Mutations in a nanobody directed at an ASCH domain

The site on this ASCH domain-containing protein from Alphaproteobacteria poses a mixed chemical problem. It is mostly loop, and it sets aromatic and proline rings beside polar side chains, an acidic group and exposed backbone. A binder has to cover the nonpolar surface without leaving buried polar groups unpaired.

Target sequence: MTVPPAATPCRALSIKQPWAHHIVCGRKDVENRSWNTAYRGTLLVHAARSTAEDPDLIRRLDLPLGGIVGAVDVVECVTDHPSPWFFGPIGWVLANPRPLPFTLCRGRLGLFTPDLTARQWETIAVALTAGAGAS

Starting nanobody: QVQLQESGGGLVQPGGSLRLSCAASGSIGRIKNMGWYRQAPGKQREPVAISKSSGSTNYAEPVKGRFTISRDNAQNKVYLQMNSLKPEDTAVYYCWLSLVGTSRPSWGQGTQVTVSS

The predicted pose of the binder on its target:
């Protein structure tokens, strides 16, 4: 058995609400992008700051903005998928959705490594370990 | 290379209808999937509908029941029938397609749809 000294940073993707919420709660199992990625495994879901998509729903559900809200696993990237959430052209197939403690951070375009403190990464790592046992 | 040209956009009152067309031309191989995206002022592009080569379709939640995608494989065209239009449907609408054996989609130049009273 090996116990890593600290969590290895995960990549994140910035996603507008309410779609970030739908991903974390397991309703939305495909993220549509115009670009492919070789990235697999744990993806942190970053909720963008914009409320433009559905300001009333975001307000009514008090959806978090401008930070990490959960995680999924990127299983594969496909050009076709039976999910009602697949619109293409590229579908990122997502699995194992789980909420994480909200962690305020700036988002960036594309895949990025969040600029977090060591303490924030430790909180995320603990939550990911607990979520992995629950899944 | 495939070129896509959208048409059928315009100004319409709320509750009205428009039918968008997208014609594919050029070196067209076998078309796999065809779809529509839209981009409202100040927003990112978002999906609207997809028509898959299997014949199945998917619709974004805001347009379900109001919009219908269809395709004419013989003429390499895709259509978007937009009924019960709302001001929030105002956007530039882009068609796209993918070919069998490729992963890079082709995109049209877009057509403006404006819904206002």
């Amino acid at each position: 058995m090996t116990v890593p000294p600290a969590a290895t940073p995960c990549r994140a993707l910035s996603i507008k609400q309410p779609w970030a919420h739908h991903i974390v709660c397991g309703r939305k199992d495909v993220e549509n992008r115009s670009w492919n990625t070789a990235y697999r495994g744990t993806l942190l879901v970053h909720a963008a700051r914009s409320t433009a998509e559905d300001p009333d729903l975001i307000r009514r559900l008090d959806l978090p903005l401008g930070g990490i809200v959960g995680a999924v696993d990127v299983v594969e990237c496909v050009t076709d998928h039976p999910s009602p959430w697949f619109f293409g052209p590229i579908g990122w197939v997502l699995a194992n959705p789980r909420p994480l403690p909200f962690t305020l951070c700036r988002g960036r375009l594309g895949l990025f490594t969040p600029d977090l403190t060591a303490r924030q990464w430790e909180t995320i790592a603990v939550a990911l370990t607990a979520g992995a046992g629950a899944s | 290379q495939v070129q896509l040209q959208e048409s059928g956009g315009g100004l319409v009152q709320p509750g009205g209808s428009l039918r968008l067309s997208c014609a594919a031309s050029g070196s067209i191989g076998r078309i796999k999937n065809m779809g529509w995206y839209r981009q409202a002022p100040g927003k990112q592009r978002e999906p609207v509908a997809i028509s898959k080569s299997s014949g199945s379709t998917n619709y974004a939640e805001p347009v379900k029941g109001r919009f219908t995608i269809s395709r004419d494989n013989a003429q390499n065209k895709v259509y978007l029938q937009m009924n019960s239009l709302k001001p929030e449907d105002t956007a530039v609408y882009y068609c796209w397609l993918s070919l069998v054996g490729t992963s890079r989609p082709s995109w049209g130049q877009g057509t403006q749809v404006t819904v206002s009273s």

All structures and binding outcomes here are computed predictions, and none comes from an assay. Residues are numbered sequentially along each chain, not by an antibody scheme. Each step mutates the baseline, the best design up to that point, and is compared with it.

The verdict on threonine in place of the binder's Ile50, in CDR2, is essentially unchanged predicted binding. Isoleucine lies against the target's Phe86 and Phe87, whereas threonine keeps only Phe87 and adds a hydrogen bond to its backbone. The polar gain may offset the lost nonpolar contact. Ile50 stays.

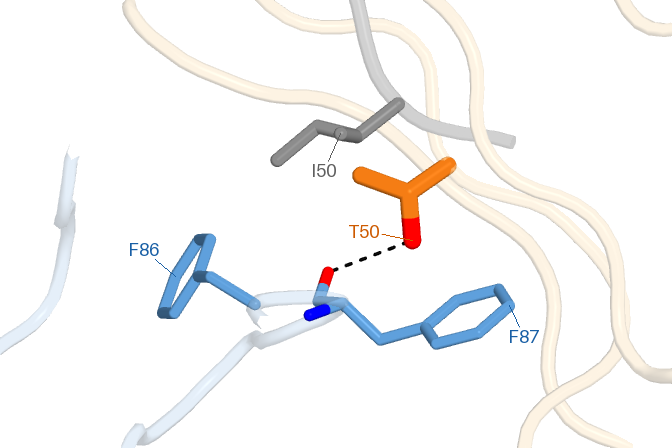
Threonine in place of Ile50 beside target Phe86 and Phe87, with the old side chain gray, the new one orange and target residues blue. Only one of the repeated predictions is pictured each time, with dashes for its possible hydrogen bonds; the discussion ignores those that don't recur across predictions.

Should the binder take phenylalanine in place of Ile50, arginine in place of Lys52 and tryptophan in place of Ser103, recognition is predicted to deteriorate. In the baseline, Lys52 of CDR2 forms a salt bridge with the target's Asp80 and a hydrogen bond to the His81 backbone, while Ser103 of CDR3 only grazes target Thr79 and Ile90. The variant cannot be placed reliably. Crowding by the larger side chains is plausible, but no single mutation can be blamed.

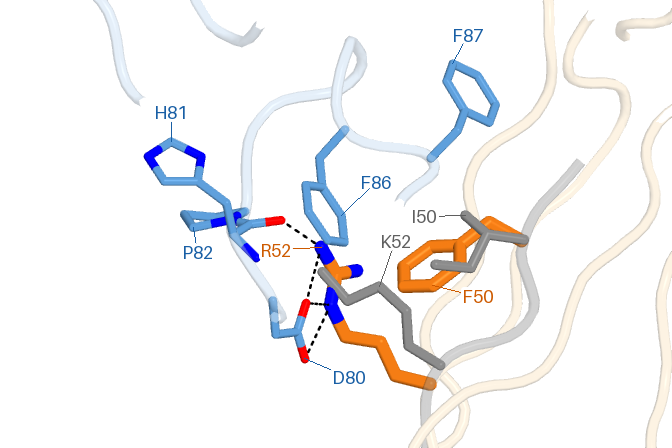
Arginine in place of Lys52 and phenylalanine in place of Ile50, near target Asp80, His81, Phe86 and Phe87.

In silico, with tyrosine in place of both Lys32 and Ile50 and arginine in place of Lys52, the binder's affinity declines. Lys32, in CDR1, originally hydrogen-bonds to the target's Thr79, and the new contacts are uncertain. This variant and the previous one share an aromatic residue at 50 and arginine at 52, so either may fit poorly. Neither variant is kept.

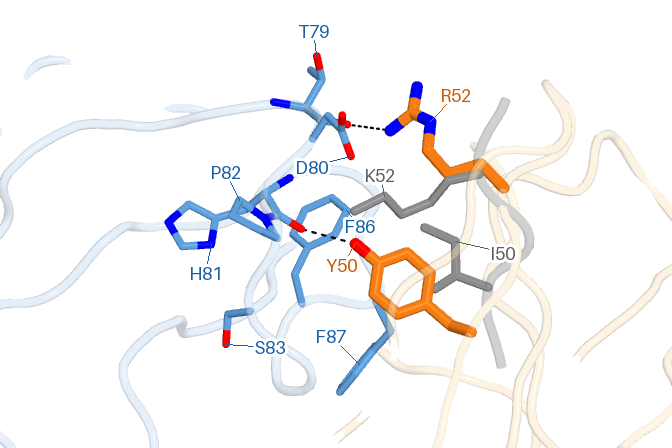
Arginine in place of Lys52 and tyrosine in place of Ile50, near target Asp80, His81, Phe86 and Phe87.

Carrying tyrosine in place of Pro105 in CDR3, the binder is about unchanged in modelled binding. Proline rests against the target's Pro89. Tyrosine keeps that contact, reaches Ile90 and hydrogen-bonds to the Ser34 backbone. The position evidently has room for a larger ring, but the added contacts bring no clear benefit, and Pro105 remains.

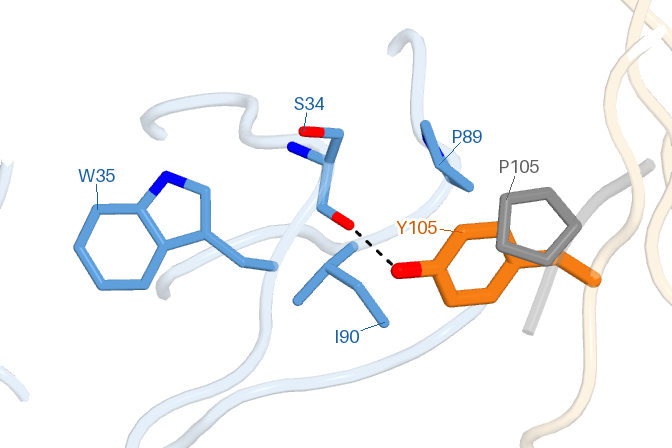
Tyrosine in place of Pro105, with target Ser34, Trp35, Pro89 and Ile90.

The verdict on serine in place of Lys32, valine in place of Asn58 and methionine in place of Tyr59 is sharply reduced predicted binding. Asn58, in CDR2, hydrogen-bonds to the target backbone at Ser83 and Phe86 and lies against Pro84 and Phe87, while the neighbouring Tyr59 only brushes Phe87. Valine's side chain cannot make such bonds, which may contribute, but the variant has no dependable binding geometry to inspect. It is dropped.

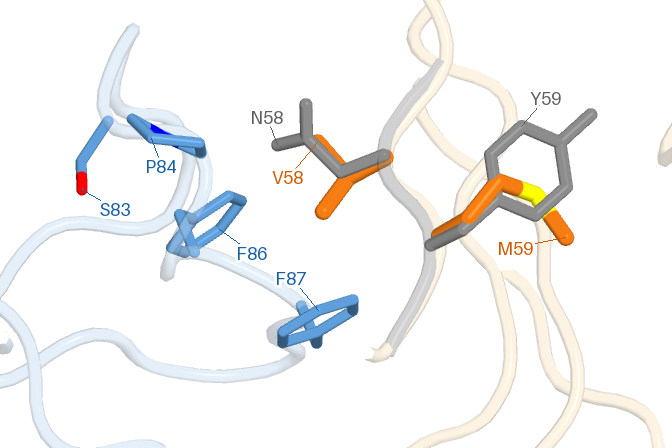
Valine in place of Asn58 and methionine in place of Tyr59, overlaid on the earlier pose near target Ser83, Pro84, Phe86 and Phe87.

Should the binder take glycine in place of Asn33, aspartate in place of Asn58 and phenylalanine in place of Tyr59, recognition is expected to deteriorate greatly. Asn33, in CDR1, hydrogen-bonds to the target's Thr79 backbone, and glycine removes its side chain. Aspartate at 58 lacks the amide donor that suits backbone carbonyls. Both are possible causes, but the pose is unresolved, and the baseline stands.

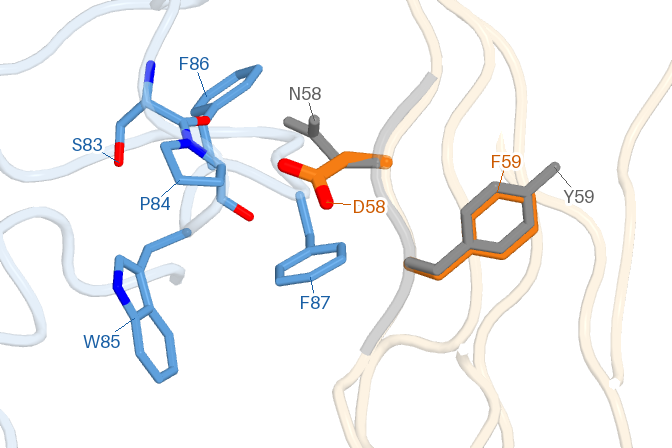
Aspartate in place of Asn58 and phenylalanine in place of Tyr59, overlaid on the earlier pose near target Ser83, Pro84, Phe86 and Phe87.

In silico, threonine in place of Ser98 in CDR3 improves the binder's affinity. Serine makes no consistent contact, whereas threonine lightly meets the target's Thr79 and Pro89, suggesting that its extra methyl group fills a small gap. Among other shifts, the binder's Asn33 gains a hydrogen bond to target Asp80, and its Asn58 loses the one to Ser83. This variant becomes the baseline.

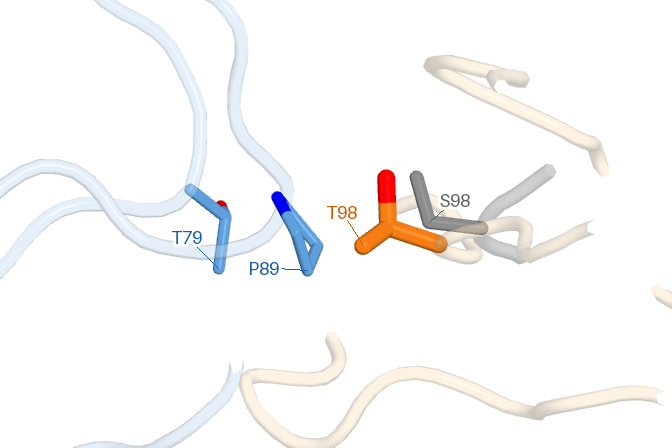
Threonine in place of Ser98, with target Thr79 and Pro89.

Carrying aspartate in place of Asn33, glutamate in place of Lys52 and lysine in place of Tyr59, the binder is severely impaired in predicted binding. Asn33 and Lys52 both engage the target's Asp80, so these mutations turn two partners of a carboxylate into acids. Repulsion is a reasonable inference, although no trustworthy pose confirms it and the change at 59 may contribute. The mutations are discarded.

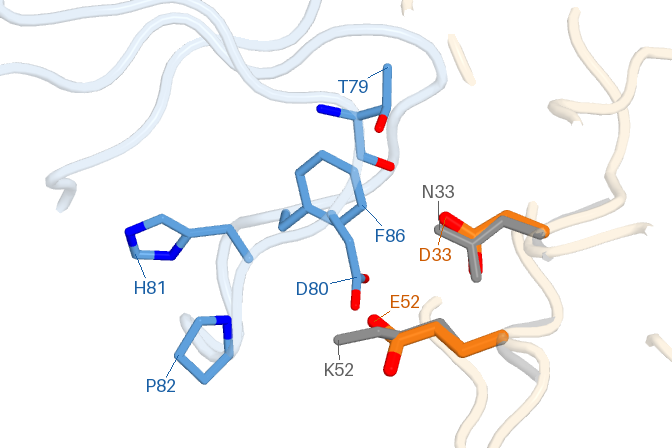
Glutamate in place of Lys52 and aspartate in place of Asn33, overlaid on the earlier pose near target Thr79, Asp80 and His81.

The verdict on histidine in place of Thr98 is reduced predicted binding. The ring presses more closely on the target's Thr79 but leaves Pro89. Elsewhere, the binder's Glu46 loses a salt bridge to target Lys16, and its Asn58 loses a hydrogen bond to the Pro84 backbone. Histidine may be too bulky for the gap, and Thr98 stays.

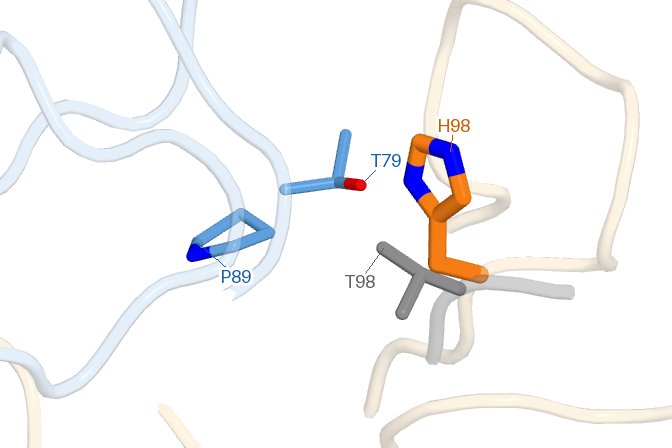
Histidine in place of Thr98, with target Thr79 and Pro89.

Should the binder take methionine in place of Ile50, recognition is predicted to improve. Both residues contact the target's Phe86 and Phe87, so the contacts alone do not explain the gain. A flexible, unbranched chain with a polarizable sulfur may settle better against the two rings. Met50 joins the baseline.

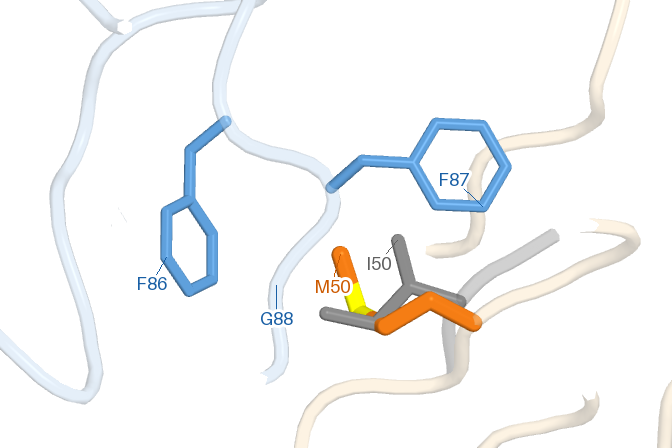
Methionine in place of Ile50, with target Phe86, Phe87 and Gly88.

In silico, glutamate in place of Lys32 makes the binder's affinity decline steeply. Lysine here hydrogen-bonds to the target's Thr79 and lies along Asp80, and the variant finds no convincing placement. Reversing a charge beside Asp80 may be costly in this baseline, which keeps Lys32.

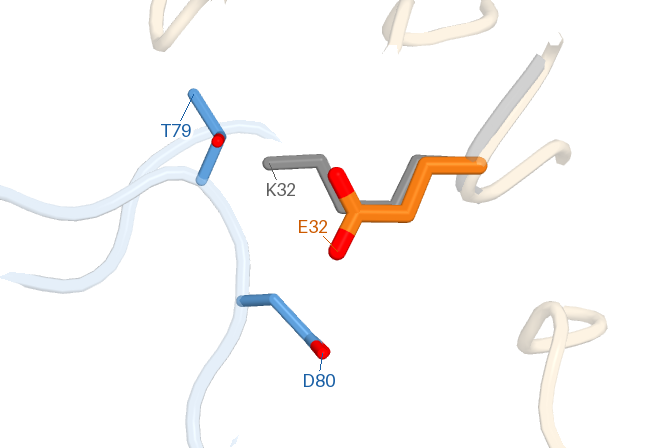
Glutamate in place of Lys32, overlaid on the earlier pose near target Thr79 and Asp80.

Carrying phenylalanine in place of Tyr59, the binder is effectively unchanged in computed binding. Either ring only skims the target's Phe87, so the hydroxyl appears to contribute little. This suggests that the earlier loss involving Phe59 stems from the accompanying mutations at 33 and 58. Tyr59 is retained.

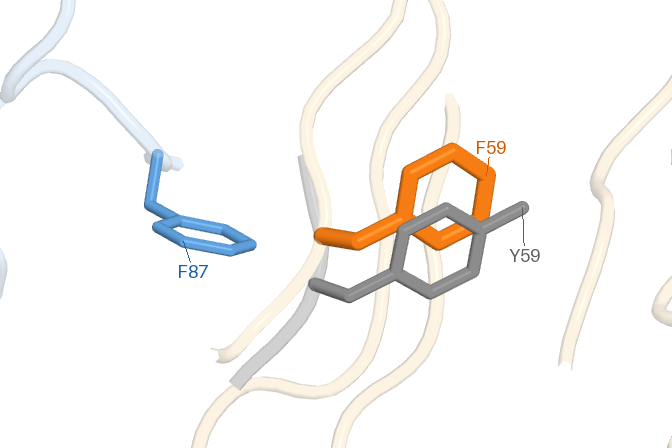
Phenylalanine in place of Tyr59, with target Phe87.

The verdict on arginine in place of Ser103 is much the same predicted binding. Serine's faint contacts with the target's Asn36, Thr79 and Ile90 give way to a backbone hydrogen bond with Asn36. The new positive charge forms no salt bridge, which may be why it adds little. The baseline is unaltered.

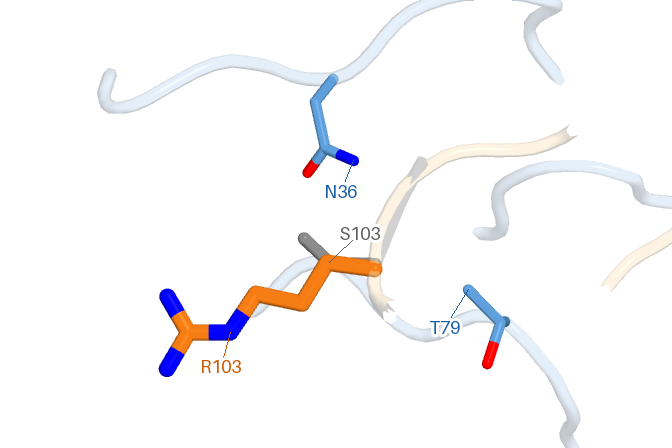
Arginine in place of Ser103, with target Asn36 and Thr79.

Should the binder take arginine in place of both Asn58 and Ser103 and aspartate in place of Arg104, recognition is expected to improve. Arg58 gives up asparagine's hydrogen bonds to the target's Pro84 and Phe86 backbone but stays against Phe87, where a guanidinium group could suit the aromatic ring. Arg103 again bonds to target Asn36, which Asp104 just reaches and Arg104 did not. The binder's Lys52 also gains contact with Phe86. Since Arg103 alone is neutral, the benefit probably involves 58, 104 or the combination. All three mutations are carried forward.

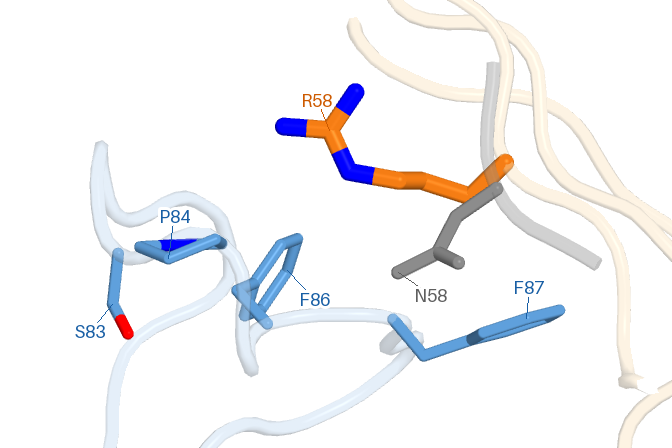
Arginine in place of Asn58, with target Ser83, Pro84, Phe86 and Phe87.

In silico, with phenylalanine in place of Tyr59, affinity is on par with this new baseline. Contact with the target's Phe87 remains marginal with or without the hydroxyl, and Tyr59 again stays.

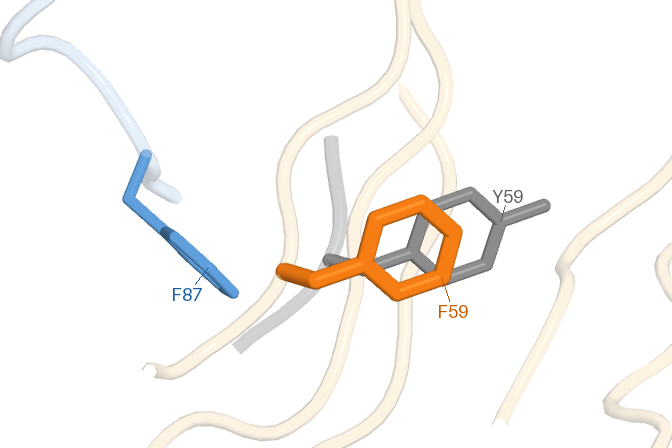
Phenylalanine in place of Tyr59, shown beside target Phe87.

Carrying threonine in place of Arg58, phenylalanine in place of Tyr59 and tyrosine in place of Arg103, the binder is heavily impaired in modelled binding. Thr58 still meets the target's Phe87, but Tyr103 loses the hydrogen bond to Asn36 and only grazes Asn36, Thr79 and Ile90. Phe59 alone is neutral, which points to replacement of one or both arginines, although these modest contact changes hardly explain so large a drop. The variant is set aside.

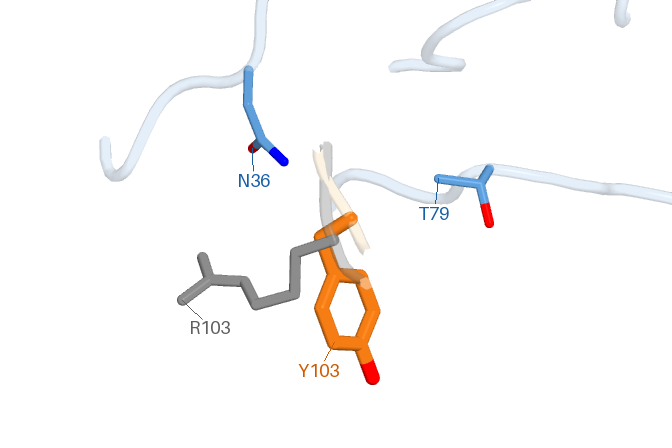
Tyrosine in place of Arg103, with target Asn36 and Thr79.

The verdict on glutamate in place of Lys32, threonine in place of Ser56 and glycine in place of Thr102 is improved predicted binding. Glu32 keeps the hydrogen bond to the target's Thr79 and lies against both Thr79 and Asp80, despite sharing the latter's charge. Position 56 in CDR2 still makes no lasting contact, and 102 in CDR3 still only brushes Thr79, while the binder's Thr98 sits more firmly on target Pro89. Glu32 alone is strongly unfavorable in an earlier baseline, so its effect seems to depend on context, perhaps CDR3 flexibility from Gly102 or the mutations adopted in between. No single mutation can be credited, and all three enter the baseline.

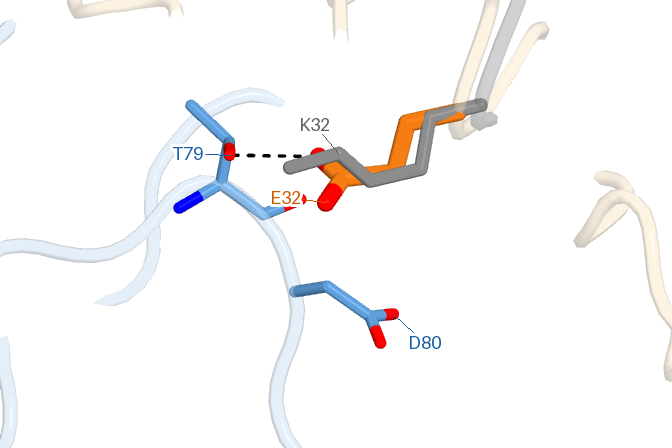
Glutamate in place of Lys32, with target Thr79 and Asp80.

Should the binder take arginine in place of Asn33, aspartate in place of Tyr59 and tyrosine in place of Arg103, recognition is predicted to deteriorate markedly. Arg33 gains a salt bridge to the target's Asp80 and touches Phe86, but asparagine's bond to the Thr79 backbone disappears. Asp59 leaves target Phe87, and Tyr103 loses the bond to Asn36. The binder's Tyr37 gains contacts, yet its Glu32 parts from Thr79 and its Met50 from Phe86. The new salt bridge apparently cannot repay this wider rearrangement, and the baseline holds.

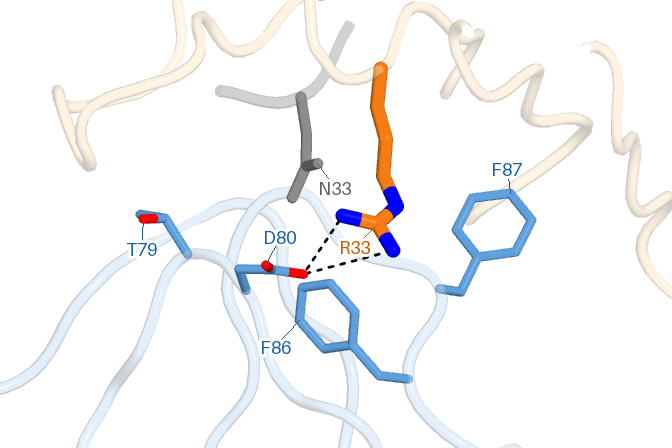
Arginine in place of Asn33, with target Thr79, Asp80, Phe86 and Phe87.

The best design overall carries Glu32, Met50, Thr56, Arg58, Thr98, Gly102, Arg103 and Asp104. It is predicted to bind far better than the starting nanobody, with a confidently modelled interface.

Final nanobody: QVQLQESGGGLVQPGGSLRLSCAASGSIGRIENMGWYRQAPGKQREPVAMSKSSGTTRYAEPVKGRFTISRDNAQNKVYLQMNSLKPEDTAVYYCWLTLVGGRDPSWGQGTQVTVSS

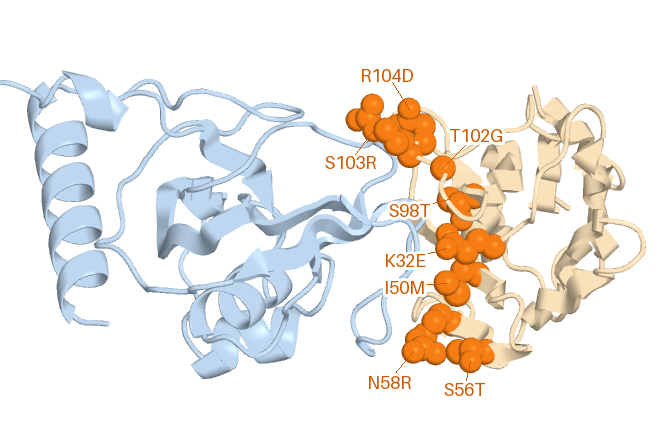
The final complex, with the target pale blue, the binder pale orange and side chains that differ from the start as orange spheres.

Against this target, the predictions favor close coverage of the stretch from Phe86 to Pro89. Flexible, nonpolar methionine at binder position 50 suits Phe86 and Phe87, supported at Phe87 by Pro47 and Arg58. Tyr37 hydrogen-bonds to the target's Gly88 backbone, while Trp96, Pro105 and Trp107 surround Pro89, although of these four only 105 is varied. At 98, threonine is preferred to both the smaller serine and the larger histidine.

Around the target's Thr79 and Asp80, the predictions favor keeping the binder's neutral amide at 33 and lysine at 52. Position 32 hydrogen-bonds to Thr79, but glutamate there appears acceptable only in a suitable background. Arg103 supplies a backbone bond to target Asn36, and the hydroxyl of the binder's Tyr59 is dispensable. Combinations to avoid on this evidence include acids at 33 and 52, an aromatic residue at 50 with arginine at 52, and those with valine, aspartate or threonine at 58 or tyrosine at 103, though none of these mutations is tested alone.